The target was a DinB superfamily protein.

Target sequence: MPEELPHDAGPDGAAPAEAGTADEQLSLGSERAALESFLDAQREGLVRKVAGVIDADARRAPTASALTLLGLLKHATVWERRWFQVVLLGRPSGEPWPDVRGGHEATFAVDEQDTVAHWVAAYREACEASRVAAAGVGLDERCVRTDLLDANLRYVLFHLVEETARHAGHADIIRETIDGSVGF

Starting minibinder: SSEEDIIPLIAELHVTFSRMRHGGSSEAEAVAEIRREIIEYAREEGVDFTDEEIEDIIDRTVLKFLLLNS

This is the structural model for those sequences.
């Protein structure tokens, strides 16, 4: 059978039956909508495991590593800002860059002045700033700071889905260890 | 421009930094080595980096590593 040429004439192709369930419509959405939906799901999963925990418990490191619920959320907040504000848009790297030379572990470090209330609010604010930063950028559009990483927004979104999901999984296990809370 | 030359330098420094960090060297040891490489590059290429420019090149190299390993 001859191969058909792609059409650029918009969405007049033979769509299957009109809307199924909301989940089926989401699964048929654009790559961008899917990436944003997966990232938001991981963001909320992470927040859900930290919100409502008392500060003392959120600072506990119950495994062999130094990971804590609060440190995970702080780390996620820092990297939301770094990726979308500095790498993608080229904004100055003042906060939260002061710990670049402190290494990877510095972004996880928390002390008695760090609270769940503060970092939940900061994380939600950083995530919203990320959404605003990305809103005018196409998936194939290159990040401004090509000197740091020559990548496009698609890469940034995939990377954040990966990193946020991994840290949400860390939070799942730490939370279960602290107070027996499981699941979603 | 000097930025045009600095980007390839950072790419080379990143290779050194990454090799050392993955090989178990401390951040301080890796920073010391790439500082030496920046100074040697400046000498060989006849470029005058200020101290602030050297520290900025180091910071950008470290940040590149953190982005890829975060």
């Amino acid at each position: 059978m001859p191969e058909e040429l792609p059409h650029d004439a918009g969405p007049d192709g033979a769509a299957p039956a009109e809307a199924g369930t909301a989940d089926e419509q989401l699964s048929l959405g654009s790559e961008r909508a899917a990436l944003e939906s997966f990232l938001d799901a991981q963001r909320e999963g992470l927040v859900r495991k930290v919100a409502g925990v008392i500060d003392a418990d959120a600072r506990r490191a119950p495994t062999a590593s130094a990971l804590t619920l609060l440190g995970l959320l702080k780390h996620a907040t820092v990297w939301e800002r770094r990726w979308f504000q500095v790498v993608l848009l080229g904004r100055p790297s003042g906060e939260p860059w002061p710990d670049v030379r402190g290494g990877h572990e510095a972004t996880f470090a928390v002390d008695e002045q760090d609270t769940v209330a503060h970092w939940v609010a900061a994380y939600r604010e950083a995530c919203e700033a990320s959404r605003v930063a990305a809103a005018g950028v196409g998936l194939d559009e290159r990040c401004v700071r090509t000197d740091l990483l020559d990548a496009n927004l698609r890469y940034v979104l995939f990377h954040l889905v990966e990193e946020t999901a991994r840290h949400a999984g860390h939070a799942d296990i730490i939370r279960e260890t602290i107070d027996g809370s499981v699941g979603f | 421009s000097s930025e045009e030359d600095i980007i390839p330098l950072i790419a080379e420094l990143h290779v050194t930094f990454s090799r050392m960090r993955h090989g178990g060297s401390s951040e301080a040891e890796a920073v010391a080595e790439i500082r030496r490489e920046i100074i040697e590059y400046a000498r060989e290429e006849g470029v005058d980096f200020t101290d602030e420019e050297i520290e900025d090149i180091i910071d950008r190299t470290v940040l590149k590593f953190l982005l890829l390993n975060s």

All structures were computer models, and the effects on binding were predicted from them rather than measured.

## E55W

The binder's Glu55, on helix 3, made a salt bridge and a backbone hydrogen bond with target Arg101. With E55W, predicted binding went down against the starting design, which remained the reference.

Trp55 only rested against Arg101, and binder Ile58 lost touch with that arginine. An aromatic ring was probably a poor exchange for a complementary charge.

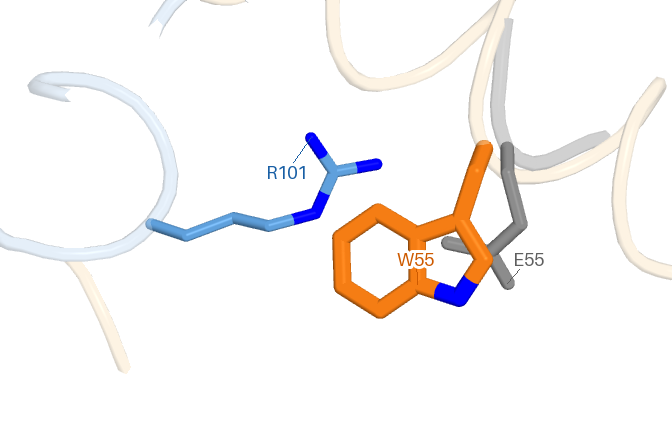
E55W beside target Arg101, with the old side chain gray, the new one orange and the target blue. The close-ups each come from a single predicted structure, whose polar contacts are dashed; only those that persist from model to model count as bonds in the text.

## E3M/I58E/L66K

Glu3, on binder helix 1, lay near the like-charged target Asp147. On helix 3, Ile58 touched target Arg101, and Leu66 touched Trp79 and Val100. This mutant's predicted affinity sank far below the reference.

No reliable bound arrangement emerged. Charging two hydrophobic contact positions may have hurt, but the substitutions' effects could not be separated.

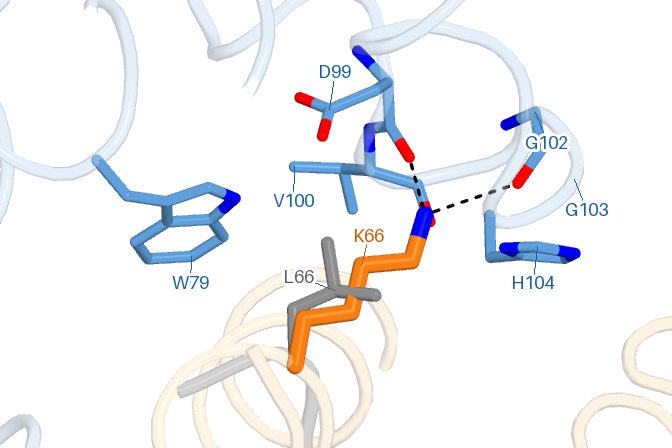
L66K with target residues including Trp79, Val100 and His104.

## E55F/L67W/S70Y

Binder Glu55 paired with target Arg101, and Leu67 nestled among Trp79, Trp83, Val87 and Leu148. Ser70, at the binder's tail, touched Trp79 and hydrogen-bonded to His159. The mutant's modelled bond with the target was far weaker than the reference's.

The binder could not be placed with confidence. Three new aromatic rings may have crowded the interface, and the salt bridge from position 55 was no longer possible.

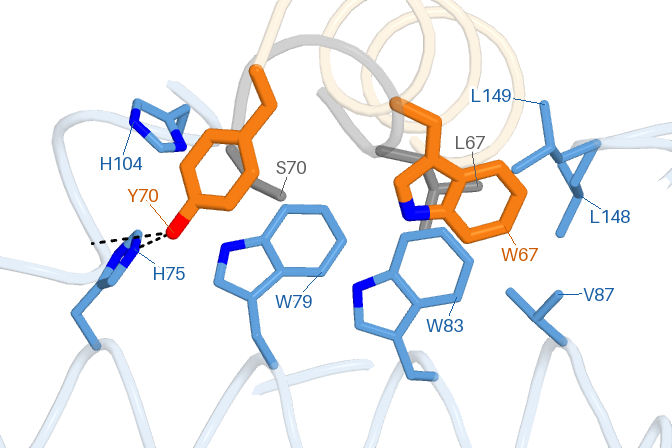
L67W and S70Y with target residues including Trp79, Trp83 and Leu148.

## D59E/L66M/L67F

On binder helix 3, Asp59 formed a salt bridge with target Arg101, while Leu66 and Leu67 covered the hydrophobic surface around Trp79. With these substitutions, computed binding went down.

Glu59 touched Arg101 without a salt bridge and hydrogen-bonded to target Ser93. Met66 traded Val100 for Gly103 and His104, and Phe67 added Arg82 and Leu149. The broader contact apparently did not repay the lost charge pair, though no single substitution could be blamed.

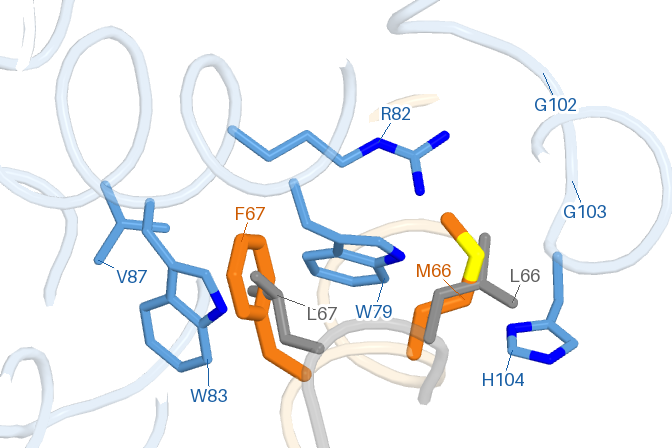
L67F and L66M with target residues including Trp79, Arg82 and Trp83.

## L66K

This mutant changed only binder Leu66, which lay against target Trp79 and Val100. Its predicted affinity fell below the reference.

Lys66 still touched Trp79 and hydrogen-bonded to the backbone of Val100. That bond probably did not offset the cost of placing a charge against a hydrophobic surface.

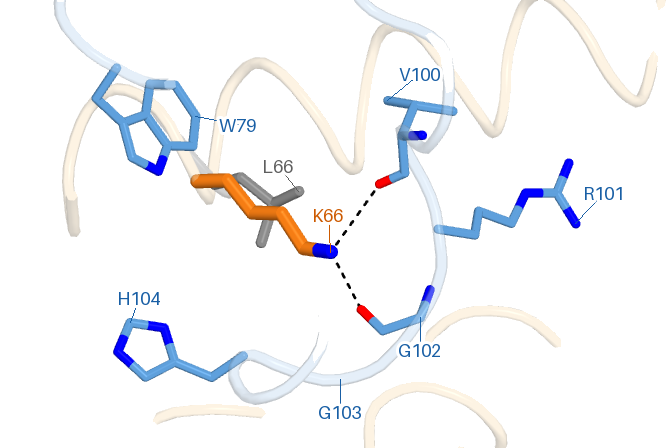
L66K with target residues including Trp79, Val100 and Arg101.

## E3D

E3D shortened the binder's acidic side chain near target Asp147. The modelled bond with the target was about as strong as in the reference, and the substitution was not kept.

Asp3 had no lasting target contact, while contacts along helix 3 were both gained and lost. The like-charge pairing was probably a minor liability at most.

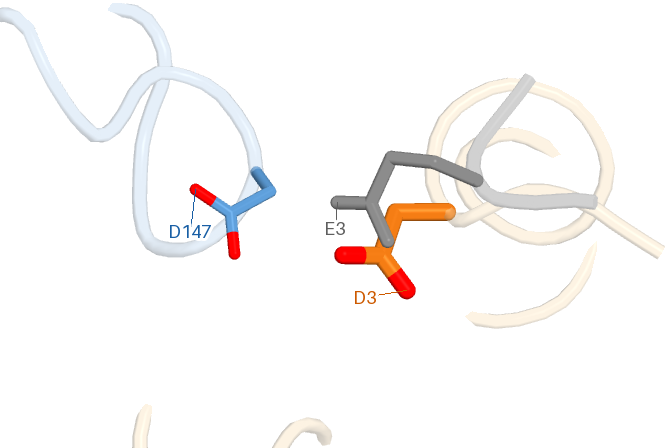
E3D with target Asp147.

## D59Q

D59Q removed the charge with which binder Asp59 engaged target Arg101. Predicted binding went down.

Gln59 leaned on target Val100 instead, and binder Glu55 also lost its salt bridge and hydrogen bond to Arg101. This suggested that the two acids held the arginine together.

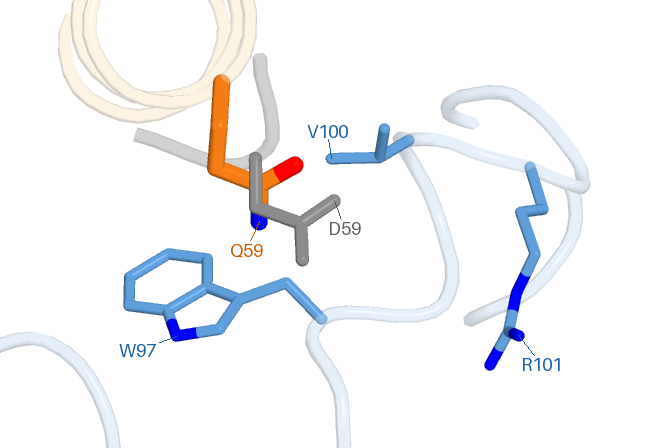
D59Q with target Trp97, Val100 and Arg101.

## L67V

Binder Leu67, near the end of helix 3, contacted target Trp79, Trp83, Val87 and Leu148. The L67V mutant's predicted affinity rose far above the reference, and it became the new reference.

Val67 kept both tryptophans and exchanged Val87 and Leu148 for Leu149. Binder Glu27 and Lys64 gained hydrogen bonds to the target backbone at Gly102 and Asp147, respectively, although Glu55 lost its backbone bond to Arg101. The shorter hydrophobic side chain may have let the helix seat better.

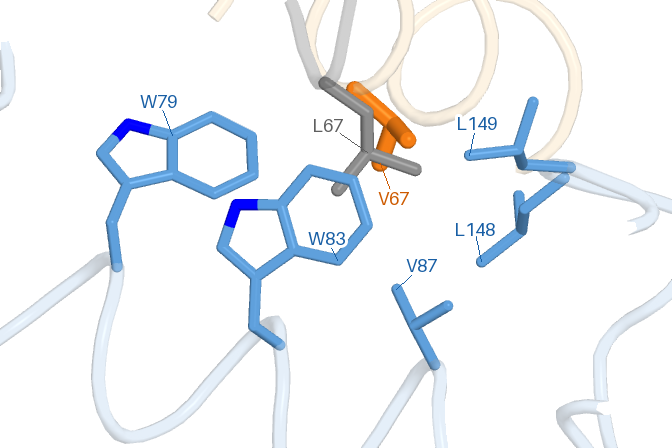
L67V with target Trp79, Trp83, Val87, Leu148 and Leu149.

## R21M/I34T/L66Q

Binder Arg21 (helix 1) and Ile34 (helix 2) had no persistent target contacts, whereas Leu66 touched Trp79, Val100, Gly103 and His104. The mutant's computed bond with the target was stronger than the reference's, and all three substitutions were carried forward.

Gln66 retained Trp79 and His104 while hydrogen-bonding to target Arg82 and the Val100 backbone. Unlike lysine, it offered polar bonds without a charge. Met21 and Thr34 stayed out of steady contact, making Gln66 a plausible source of the gain, but no mutant isolated it.

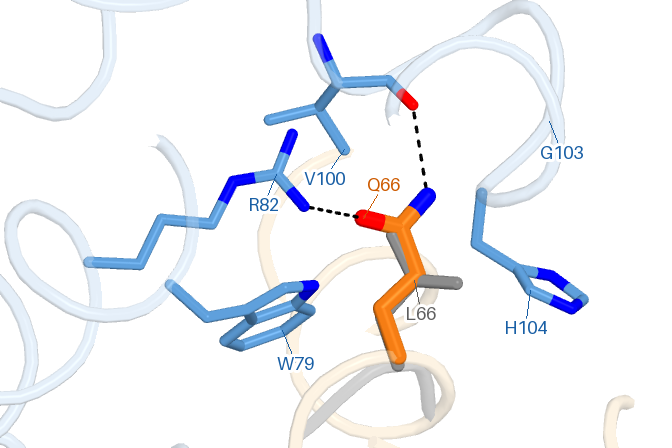
L66Q with target Trp79, Arg82, Val100, Gly103 and His104.

## R60A

Arg60, on binder helix 3, made a salt bridge with target Asp147 while lying near the like-charged Arg145. With R60A, expected binding went down.

Ala60 merely grazed target Arg145, Asp147 and Leu148. The salt bridge and the long side chain's packing seemed to be worth more than any relief from repulsion.

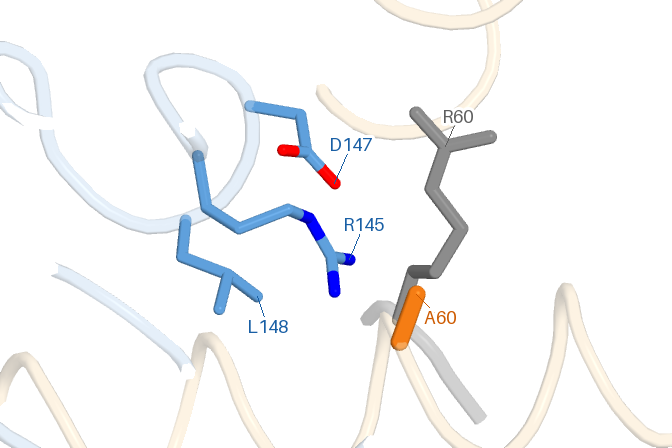
R60A with target Arg145, Asp147 and Leu148.

## I58Y

Binder Ile58 supported the side of target Arg101. The I58Y mutant's predicted affinity sank far below the reference.

Tyr58 found no stable target contact. Binder Glu27, on helix 2, lost its hold on Arg101 and Gly102, and Glu55 lost a backbone hydrogen bond to Arg101. The ring was probably too bulky for the cradle around that arginine.

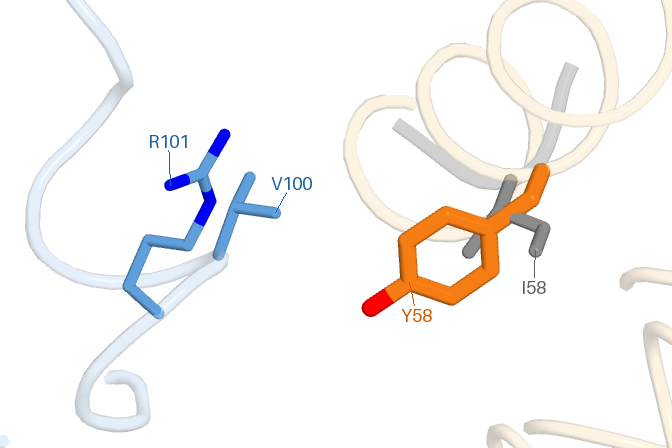
I58Y with target Val100 and Arg101.

## V67A

V67A trimmed binder Val67, which touched target Trp79, Trp83 and Leu149. The modelled bond with the target was weaker than in the reference.

Ala67 reached only the tryptophans, and binder Ser70 lost its hydrogen bond to target His159. Position 67 appeared to have an optimal size, with leucine too large and alanine too small.

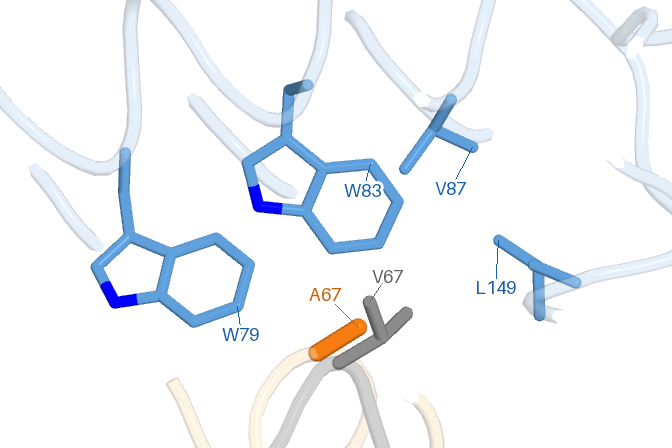
V67A with target Trp79, Trp83, Val87 and Leu149.

## I10Y

Ile10, on binder helix 1, only brushed target Asp147. With I10Y, predicted binding went down sharply.

Tyr10 made no consistent target contact. Binder Ile7 parted from Asp147, and Lys64 lost its hydrogen bond to the backbone of target Leu148. These changes hardly explained so large a drop; the ring may have disturbed how the binder's helices fitted together.

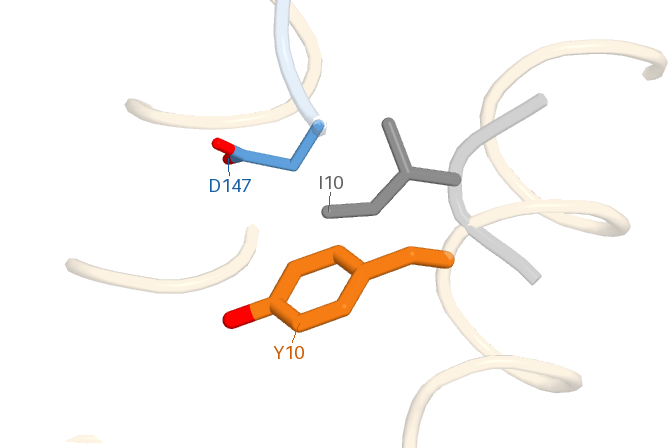
I10Y with target Asp147.

## L63M

In the reference, Leu63 on binder helix 3 rested on target Leu148. The L63M mutant's computed affinity rose above the reference, and the substitution was kept.

Met63 spanned target Trp97, Val100 and Leu148. Binder Val67 also reached Trp97, and Gln66 hydrogen-bonded to it in place of Arg82. The longer, flexible methionine probably filled space that leucine had left open.

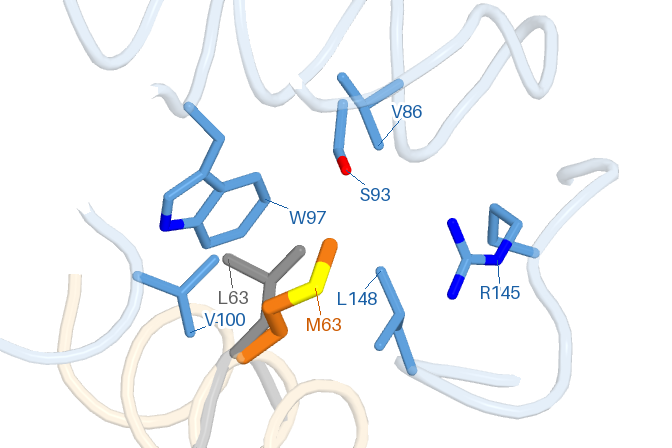
L63M with target residues including Trp97, Val100 and Leu148.

## I10K/D59F/N69S

Binder Ile10 skimmed target Asp147, and Asp59 touched Val100 and paired with Arg101. Asn69, in the binder's tail, had a backbone hydrogen bond with His104. The mutant's predicted bond with the target was far weaker than the reference's.

The modelled complex was too uncertain to show contacts. Losing Asp59 plausibly contributed, given D59Q, but the other substitutions could also have mattered.

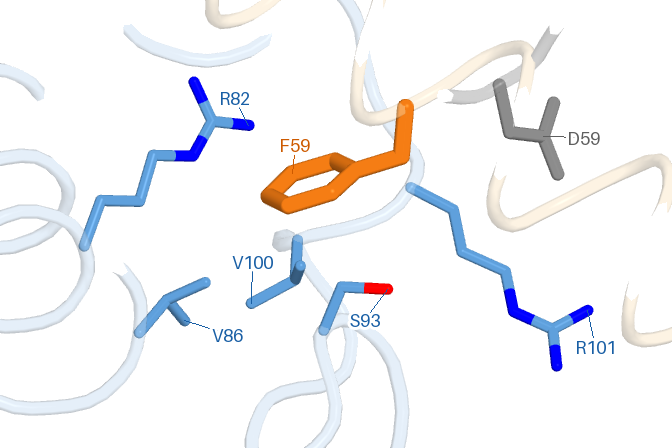
D59F with target residues including Ser93, Val100 and Arg101.

## The resulting design

The best design carried R21M/I34T/L63M/Q66 from L66Q and L67V, five substitutions in all. Its interface was modelled with confidence, and its predicted binding was far better than the starting design's.

Final sequence: SSEEDIIPLIAELHVTFSRMMHGGSSEAEAVAETRREIIEYAREEGVDFTDEEIEDIIDRTVMKFQVLNS

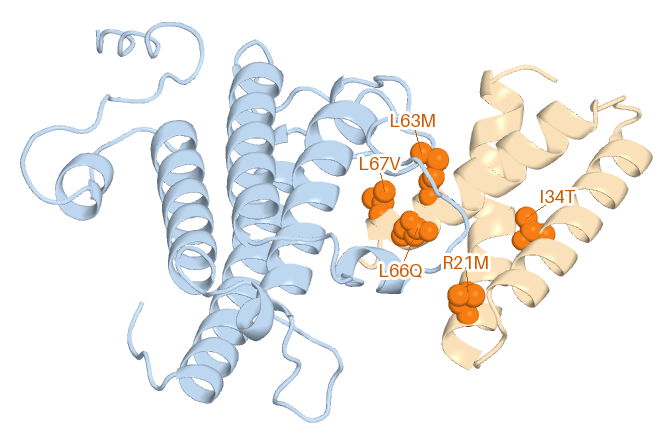
The final complex, with the target pale blue, the binder pale orange and the side chains that differ from the start as orange spheres.

## What the target wanted

The predictions favored an interface carried by binder helix 3. Target Arg101 was best held by the acids Glu55 and Asp59 and the aliphatic Ile58, supported by Glu27 from helix 2. Binder Arg60 supplied a positive charge for target Asp147, while Lys64 bonded to the Leu148 backbone.

Against the hydrophobic surface around target Trp79, Trp83 and Trp97, the predictions favored fit over bulk: flexible methionine at binder position 63 and compact valine at 67. Neutral, hydrogen-bonding glutamine appeared to suit 66, though it was never tested alone.

The models argued against removing the charges at 55, 59 or 60, and against lysine at 66, alanine at 67 or tyrosine at 10 or 58. Every mutant that added an aromatic ring, alone or in combination, had weaker predicted binding.